Student: The target is the head-tail connector protein from Lutibacter: MAVYIFKQAHPSPTLISLVDAGKQLKFEKDWEVADELNEKSLVEVYIQAAIKAAENYIGLSINQAKFKLTTNQFTNNLAFTRGPISAIESITYKDEAGDVQTLDNSLYELRPLDRYQQELFFENFDELPTVISGVSNAVTINITTGYGAADELPEDIRSAIYLIMTSLYENRQDSVEKLPKASTVLLQPYRIY

The starting minibinder is: SSKEREIRMLIWLLKYLRGQIESYIEIAERRPLTEEEREDFIMYVELFGKALRALEEVLREAQ

Predicted complex (target, then binder):
């Protein structure tokens, strides 16, 4: 059973340039010369609203987020489906006495599964410590998901975000179901059902 | 006018953000929010506040 403790990373890496987004939205001023605080803050609202709408549509992190996964035992080749893993922050487990122990990070790694997913791999799986039995949270995996830099963001996701921003700027949007059709076409390959 | 256009754009943005906020309020009326839902709700409230501040500034400039 997975129990999520979610905390947004603050500050998150900048995935969408404020300057480029401002030009896309036709804000006519150089932020270094004009009333930069108000315009930058407003452009950031459009960016974050658009990223969140895209995340809601695909079911994956785009901005970095923290998740805590729990399992009843170590599981090799475990795939994570809430977006690209930026980092495994730690793996902890309850030993047979119920005491929390931290697993040495040399014992595991992330391995590519496909373009969008990684798997947690333990080279010497059979040599891992014994965990407490009968406990659903015997193992805890702390993960950071999402993209860590602008150049890691897939271009079709970036294009979809720009389309959503433009729609919010120029057209009515009542809900995420009202996303521009072109944006949902670009996002569809990433969608988790 | 340019200010009138900015006001209309901000009103549309506020309506969108209000709709998102209303979705979380409706959930909260029925059950406690999950941690993920709570973080999303906080984010929308923060974005709404920024958009409101931007509208206030435009209204003051419009005389």
């Amino acid at each position: 059973m997975a129990v999520y403790i979610f905390k947004q990373a603050h500050p998150s890496p900048t995935l969408i340039s404020l300057v480029d987004a401002g030009k896309q939205l036709k804000f006519e001023k150089d932020w270094e010369v004009a009333d930069e605080l108000n315009e930058k803050s407003l452009v950031e609202v459009y960016i974050q609203a658009a990223i969140k709408a895209a995340e809601n549509y695909i079911g994956l992190s785009i901005n970095q987020a923290k998740f805590k996964l729990t399992t009843n035992q170590f599981t090799n080749n475990l795939a994570f489906t809430r977006g690209p893993i930026s980092a495994i922050e730690s793996i902890t487990y309850k030993d047979e006495a119920g005491d929390v122990q931290t697993l040495d990070n040399s014992l595991y790694e992330l391995r590519p599964l496909d373009r969008y997913q990684q798997e947690l791999f333990f080279e010497n799986f059979d040599e891992l410590p014994t965990v407490i039995s009968g406990v659903s949270n015997a193992v805890t995996i702390n993960i950071t998901t999402g993209y860590g830099a602008a150049d890691e963001l897939p271009e079709d996701i970036r294009s979809a975000i720009y389309l959503i921003m433009t729609s919010l700027y120029e057209n009515r949007q009542d809900s995420v179901e009202k996303l521009p059709k072109a944006s949902t076409v670009l996002l569809q390959p990433y969608r988790i059902y | 006018s340019s200010k009138e256009r900015e006001i209309r754009m901000l009103i549309w943005l506020l309506k969108y953000l209000r709709g998102q906020i209303e979705s979380y309020i409706e959930i909260a009326e029925r059950r406690p929010l999950t941690e993920e839902e709570r973080e999303d709700f906080i984010m929308y409230v923060e974005l709404f506040g920024k958009a409101l501040r931007a509208l206030e500034e435009v209204l003051r400039e419009a005389q």

Tutor: Every structure and binding outcome discussed here is a computational prediction, not a measurement.

Student: With E35A in the binder, is binding to the target tightened or loosened?

Tutor: Loosened, by the look of the prediction. Binder E35, on helix 2, only grazes target F6, and alanine makes no lasting contact. Elsewhere, binder R5 gains a hydrogen bond to the backbone of target L25, while binder E6 settles against target L42, near the like charge of target E39. These mixed shifts don't clearly explain the loss.

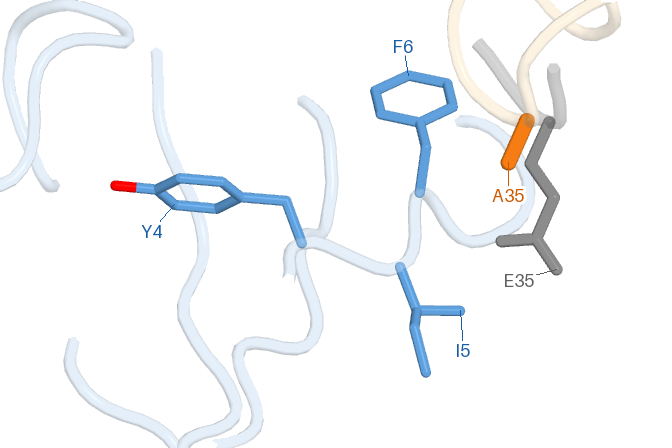
E35A near target Y4, I5 and F6, with the old side chain gray, the new one orange and target residues blue. Here and below, any dashes link polar atoms that lie close in one sampled model; the text follows the consensus of the predictions, so the two can differ.

Student: Is binding preserved, improved, or reduced following L13F?

Tutor: Sharply reduced, in the prediction. Binder L13, on helix 1, rests against target V45 and Y46. With phenylalanine, no reliable bound arrangement emerges, which suggests the ring is too bulky for this hydrophobic spot.

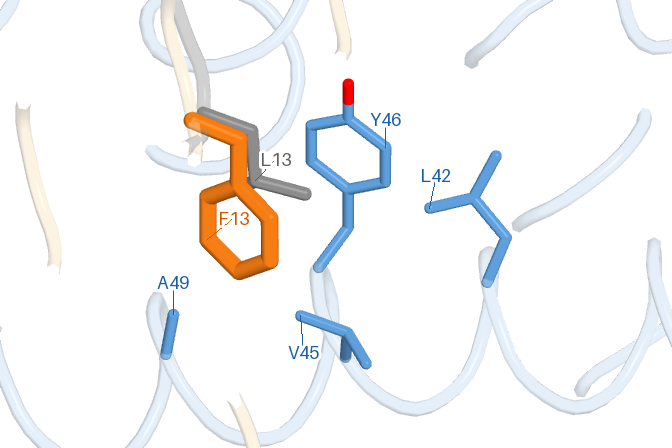
L13F laid onto the earlier pose, beside target L42, V45, Y46 and A49.

Student: True or false: R5H/E36S/E61V strengthens binding.

Tutor: False; predicted binding gets weaker, and the binder's placement becomes uncertain. In the starting design, binder R5 hydrogen-bonds to target Y169, and binder E36 lies against target F6 and forms a salt bridge with target R82. Binder E61 has no regular partner. Shorter side chains at 5 and 36 may forfeit those polar links, but the effects can't be separated.

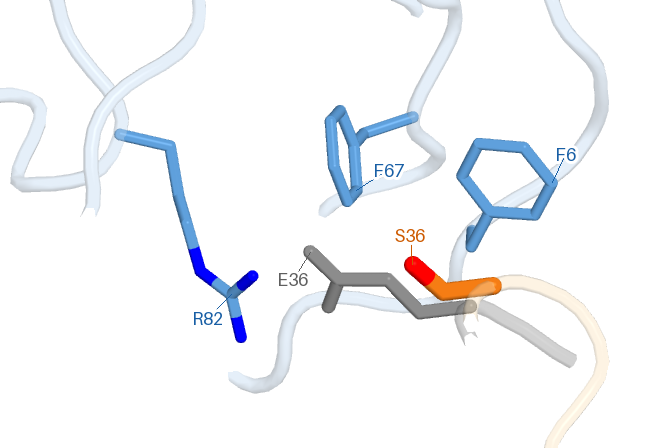
E36S with target F6, F67 and R82.

Student: Does the R5E/L13F/E57F variant weaken or strengthen the association?

Tutor: It is predicted to weaken it greatly, leaving no dependable pose. It reverses the charge at binder R5 and removes the side chain through which binder E57 hydrogen-bonds to target N38. It also includes L13F, which alone could account for the result.

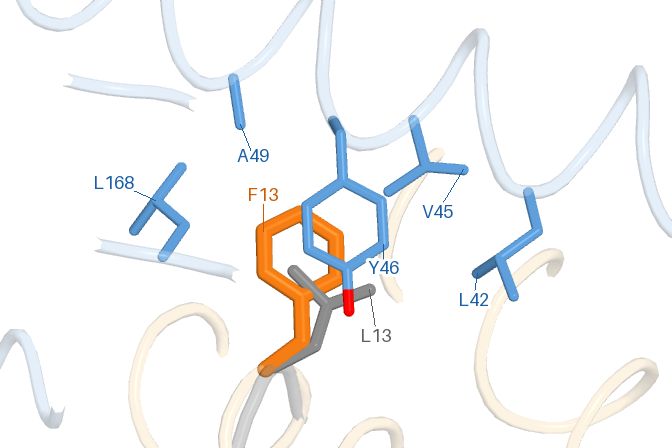
L13F overlaid on the earlier pose, with target L42, V45, Y46, A49 and L168.

Student: Does L13I/E36R/D40L tighten or loosen binding?

Tutor: It loosens it greatly, by the look of the model, which can't place the binder with confidence. Binder E36 and D40 pair with target R82 and K52, respectively. Arginine would set positive against positive, and leucine can't form a salt bridge. Isoleucine also alters the shape facing target V45 and Y46. Any of these could contribute.

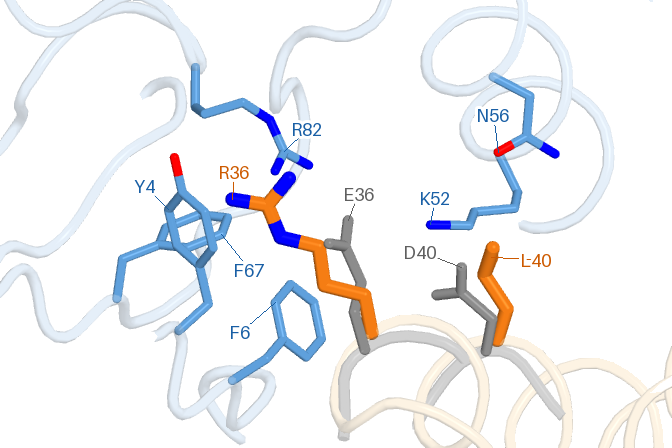
E36R and D40L laid onto the earlier pose, among target Y4, F6, K52, N56, F67 and R82.

Student: Is binding preserved, improved, or reduced after E35L/D40I/L47I?

Tutor: Much reduced, as computed, with no settled pose. Binder E35 is peripheral, but D40I again removes the charge paired with target K52. Binder L47 nestles against target V45, Q48 and A49, where isoleucine, branching closer to the backbone, may fit less well.

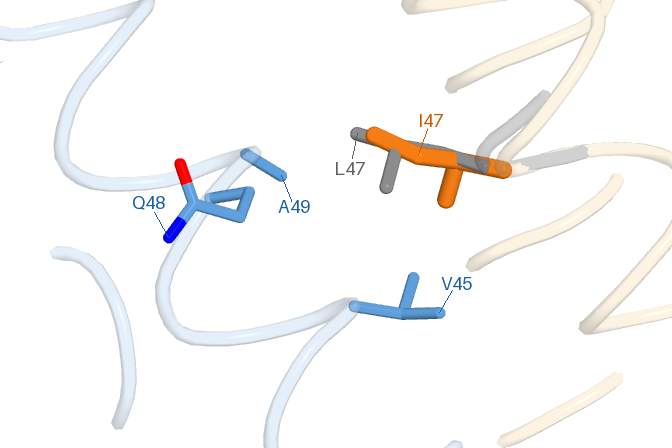
L47I overlaid on the earlier pose, facing target V45, Q48 and A49.

Student: True or false: M43Y strengthens binding.

Tutor: True, predicted binding improves greatly. Binder M43, on helix 2, lies against target K52. Tyrosine keeps that contact and adds a hydrogen bond to target Q48. A ring suits lysine's hydrocarbon stem and a hydroxyl suits glutamine's amide, which plausibly explains the gain.

Elsewhere, binder R5 bonds to the backbone of target L25, binder E6 meets target F27 while nearing the negative target E39, and binder K50 leaves target V45. This variant becomes the current lead, so M43Y is carried forward.

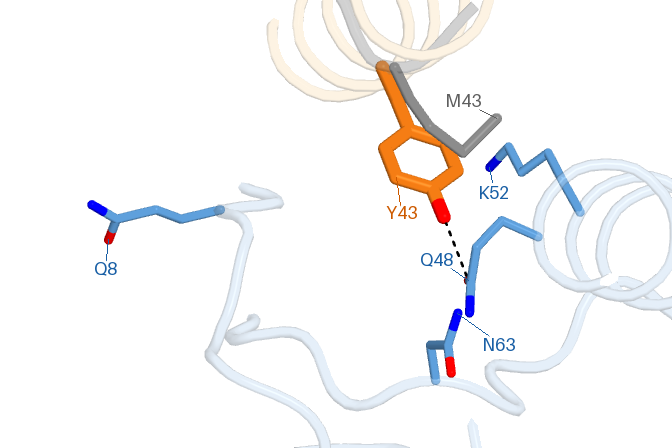
M43Y with target Q8, Q48, K52 and N63.

Student: Does M9Q/Y16W/G19A weaken or strengthen the association, compared with the current lead?

Tutor: It weakens it greatly in the model. Binder M9 sits among target L25, F27, L42, Y46 and Y169, with a hydrogen bond involving backbone to Y46. Glutamine keeps only Y169. Binder W16 retains the tyrosine's contacts with target L168 and V176, adds A49 and A53, and bonds to the V176 backbone, which binder A19 sits near as well, brushing that residue.

The pose shifts, and binder R5 and E6 lose their links to target L25 and F27, though helix 2 picks up some contacts. Putting a polar group in the hydrophobic cluster may outweigh the gains, but M9Q isn't isolated here.

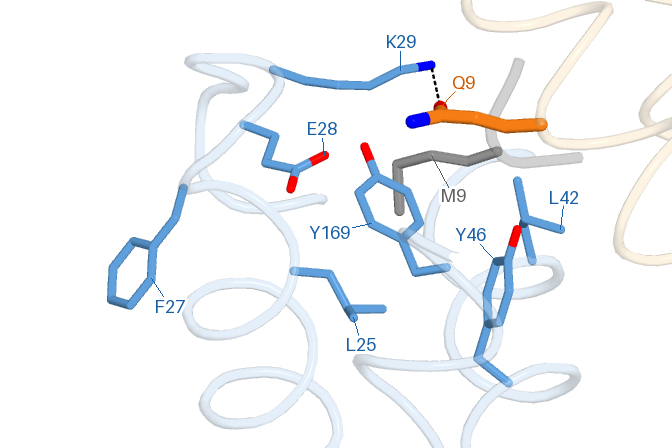
M9Q among target L25, F27, E28, K29, L42, Y46 and Y169.

Student: With M9I/W12L/D40E, is binding tightened or loosened?

Tutor: Much loosened, judging by the prediction, and no trustworthy pose remains. Isoleucine may lack methionine's reach into the cluster. Leucine replaces the broad ring that binder W12 rests on target N171. Glutamate keeps the charge of binder D40 but lengthens the side chain, possibly upsetting its salt bridges with target K7 and K52.

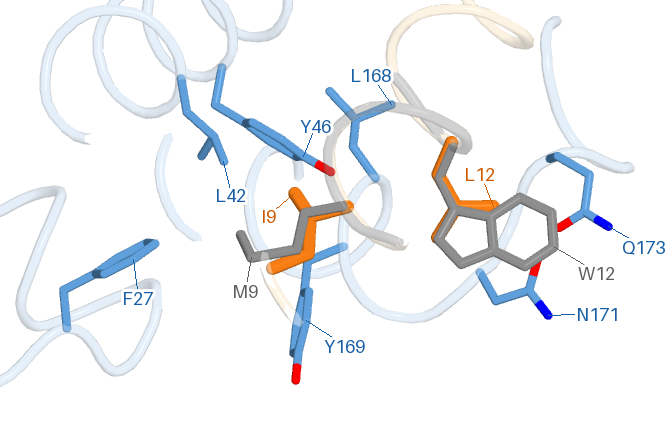
M9I and W12L laid onto the earlier pose, with target F27, L42, Y46, L168, Y169, N171 and Q173.

Student: Is binding preserved, improved, or reduced following E6D/E39Q/D40E?

Tutor: Heavily reduced, as modelled, with the binder's position unresolved. Binder E6 touches target F27, E39 and L42, and aspartate keeps the unfavorable charge while offering less packing surface. Binder E39 merely skims target K7, Q8 and A9. D40E recurs, but again in company, so its role stays unclear.

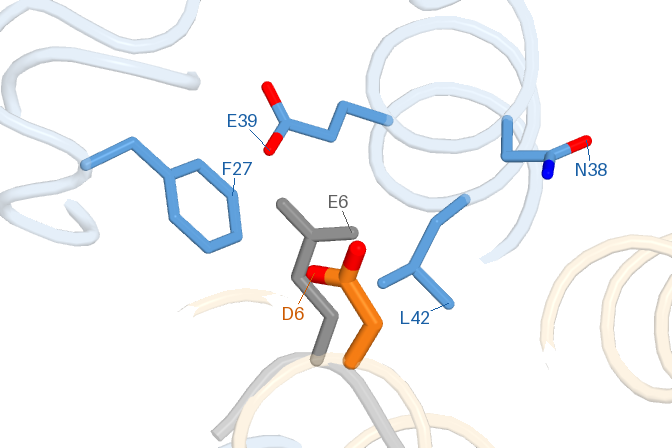
E6D beside target F27, N38, E39 and L42.

Student: True or false: L17F strengthens binding.

Tutor: False; computed binding gets much weaker, without a convincing pose. Binder L17, on helix 1, has only glancing contact with target V45 and A49, which hardly explains so large an effect. A ring might crowd the interface or disturb the binder's own helix packing.

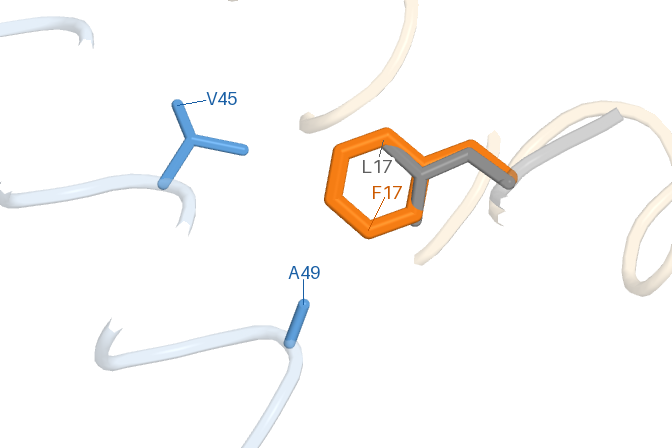
L17F overlaid on the earlier pose, near target V45 and A49.

Student: Does M9F/E39D/L47V weaken or strengthen the association?

Tutor: It is expected to weaken it severely, and no clear pose is found. A rigid ring replaces flexible binder M9 in the hydrophobic cluster, and valine shortens the reach of binder L47 toward target V45 and Q48. Either seems a likelier cause than trimming the lightly engaged binder E39.

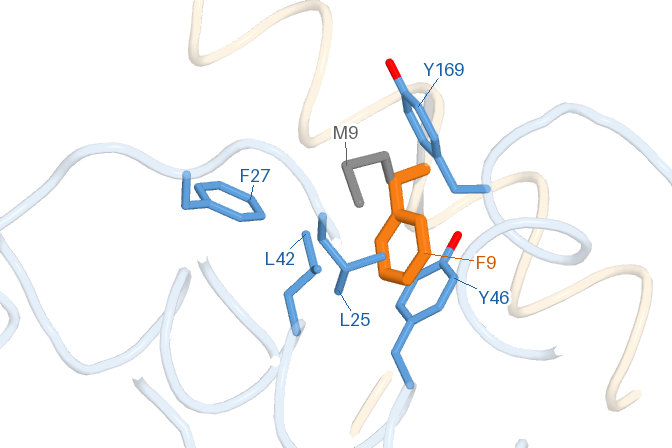
M9F laid onto the earlier pose, amid target L25, F27, L42, Y46 and Y169.

Student: With L17H, is binding tightened or loosened?

Tutor: Greatly loosened, by the look of the prediction, again without a reliable pose. Histidine is more polar than phenylalanine, yet both fare badly in place of the leucine near target V45 and A49. I infer that binder position 17 accommodates rings poorly.

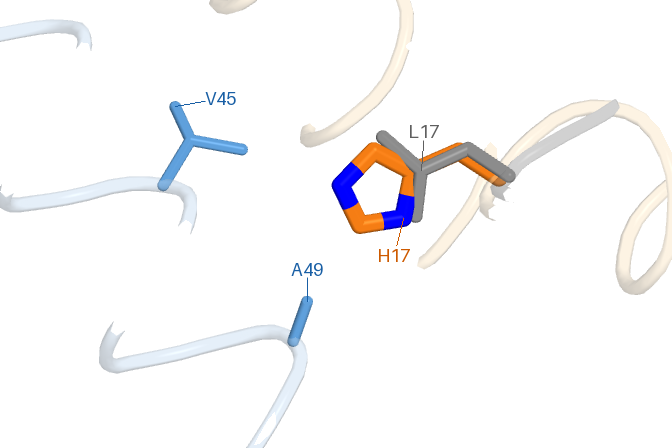
L17H overlaid on the earlier pose, near target V45 and A49.

Student: Is binding preserved, improved, or reduced with L10M/Y16Q/A54D?

Tutor: Predicted binding is strongly reduced, and the placement is uncertain. Binder L10 rests on target L42, binder Y16 covers target L168 and V176, and binder A54 lightly touches target S41 and L42. Losing the aromatic cover or putting a charge beside L42 could each be costly, as could reshaping position 10.

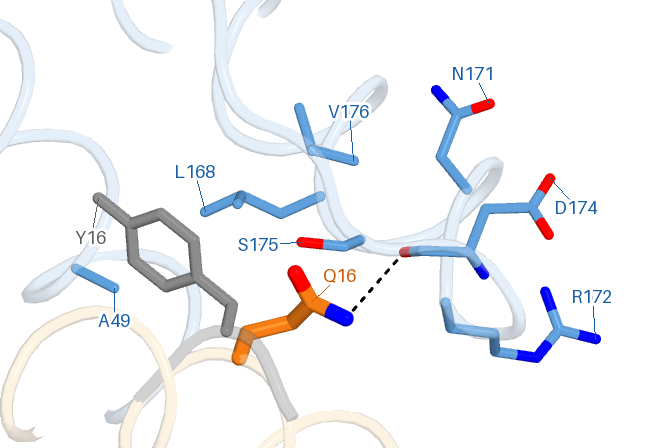
Y16Q with target A49, L168, N171, R172, D174, S175 and V176.

Student: True or false: E6S/E39Y/L47Q strengthens binding.

Tutor: False; modelled binding gets far weaker, with no credible pose. Serine removes the repulsion between binder E6 and target E39, but offers little to target F27 and L42. Tyrosine adds bulk at binder position 39, and glutamine puts a polar group where binder L47 meets target V45. The blame can't be assigned to one change.

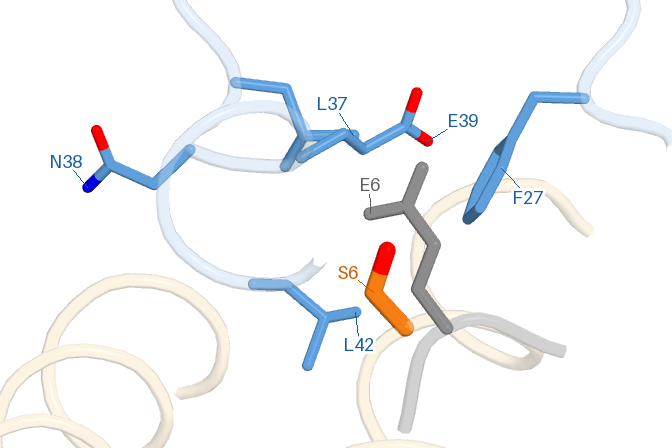
E6S near target F27, L37, N38, E39 and L42.

Student: Does the E39I variant weaken or strengthen the association?

Tutor: It does neither, according to the prediction. Binder position 39 trades faint contacts with target K7, Q8 and A9 for packing against target F6, while binder Y16 loses touch with target V176. The effects may cancel, or the position may matter little. The current lead keeps its glutamate.

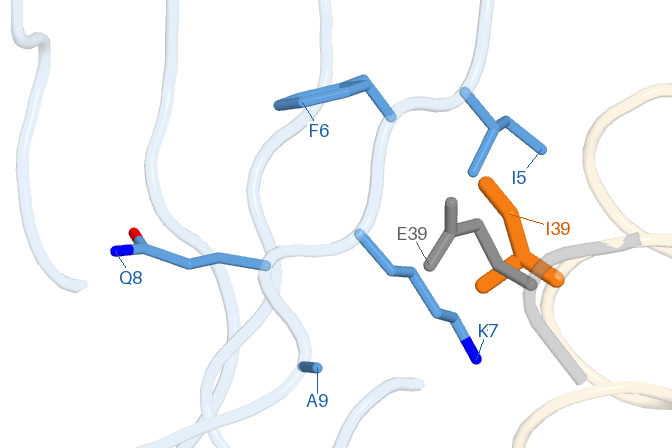
E39I alongside target I5, F6, K7, Q8 and A9.

Student: With M9F/W12F/E36D, is binding tightened or loosened?

Tutor: Loosened a great deal, going by the model, which finds no firm pose. Phenylalanine again occupies binder M9's site, a smaller ring replaces binder W12 against target N171, and aspartate may fall short of the salt bridge from binder E36 to target R82. Their separate costs are unknown.

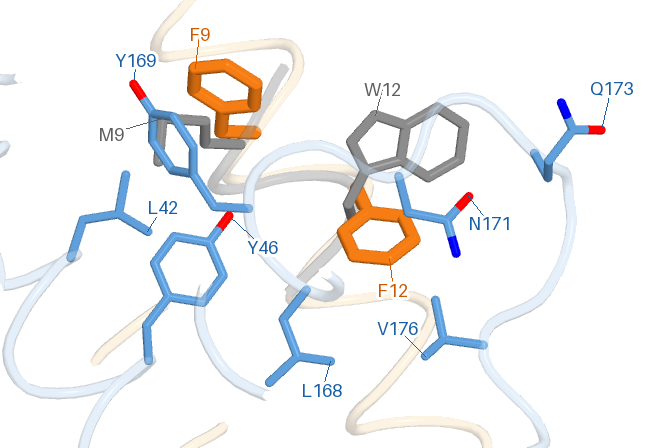
M9F and W12F with target L42, Y46, L168, Y169, N171, Q173 and V176.

Student: Is binding preserved, improved, or reduced following S2R/E6V/Y24F?

Tutor: Improved, in the prediction. Binder S2 scarcely reaches target E39, whereas arginine forms salt bridges with target E36 and E39 and lies against target L37. Binder V6 gives up the glutamate's contacts, including its repulsion with target E39, and also meets L37. Binder position 24 stays off the interface.

Elsewhere, binder E36, K50 and E57 engage target F6, V45 and N38, respectively. A better charge match to the acidic patch is a plausible explanation, though no change is isolated. All three are carried forward.

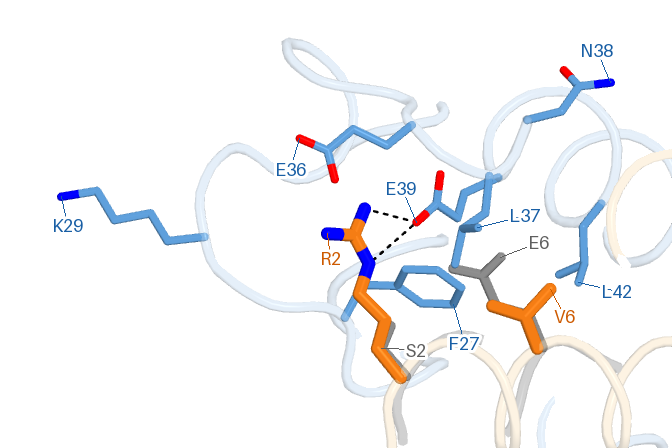
S2R and E6V with target F27, K29, E36, L37, N38, E39 and L42.

Student: Which design is best overall?

Tutor: The one carrying S2R/E6V/Y24F/M43Y. It has a confidently modelled interface and is predicted to bind far better than the start. Its sequence is: SRKERVIRMLIWLLKYLRGQIESFIEIAERRPLTEEEREDFIYYVELFGKALRALEEVLREAQ

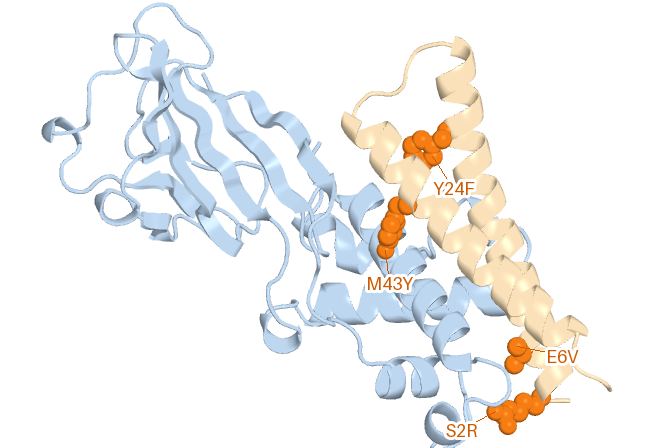
The final complex, with the target pale blue, the binder pale orange and side chains that differ from the start as orange spheres.

Student: What does this target want from a binder?

Tutor: On helix 1, the predictions favor flexible, hydrophobic M9 in the cluster around target F27 and Y46, leucines at 10 and 13 against target L42, V45 and Y46, and aromatics at 12 and 16 toward target R172, L168 and V176. They favor a positive residue at 2 and a small hydrophobic one at 6 by target E36, L37 and E39, with binder R5 bonding to the nearby target backbone.

On helix 2, they favor tyrosine at 43 for target Q48 and K52, acidic E36 and D40 opposite target R82 and K52, and leucine at 47 against target V45. Binder position 39 tolerates isoleucine.

The clearest things to avoid are phenylalanine at 13, phenylalanine or histidine at 17, and alanine at 35. Replacing binder M9, E36, D40 or L47 also looks unfavorable, though that evidence comes only from combined changes.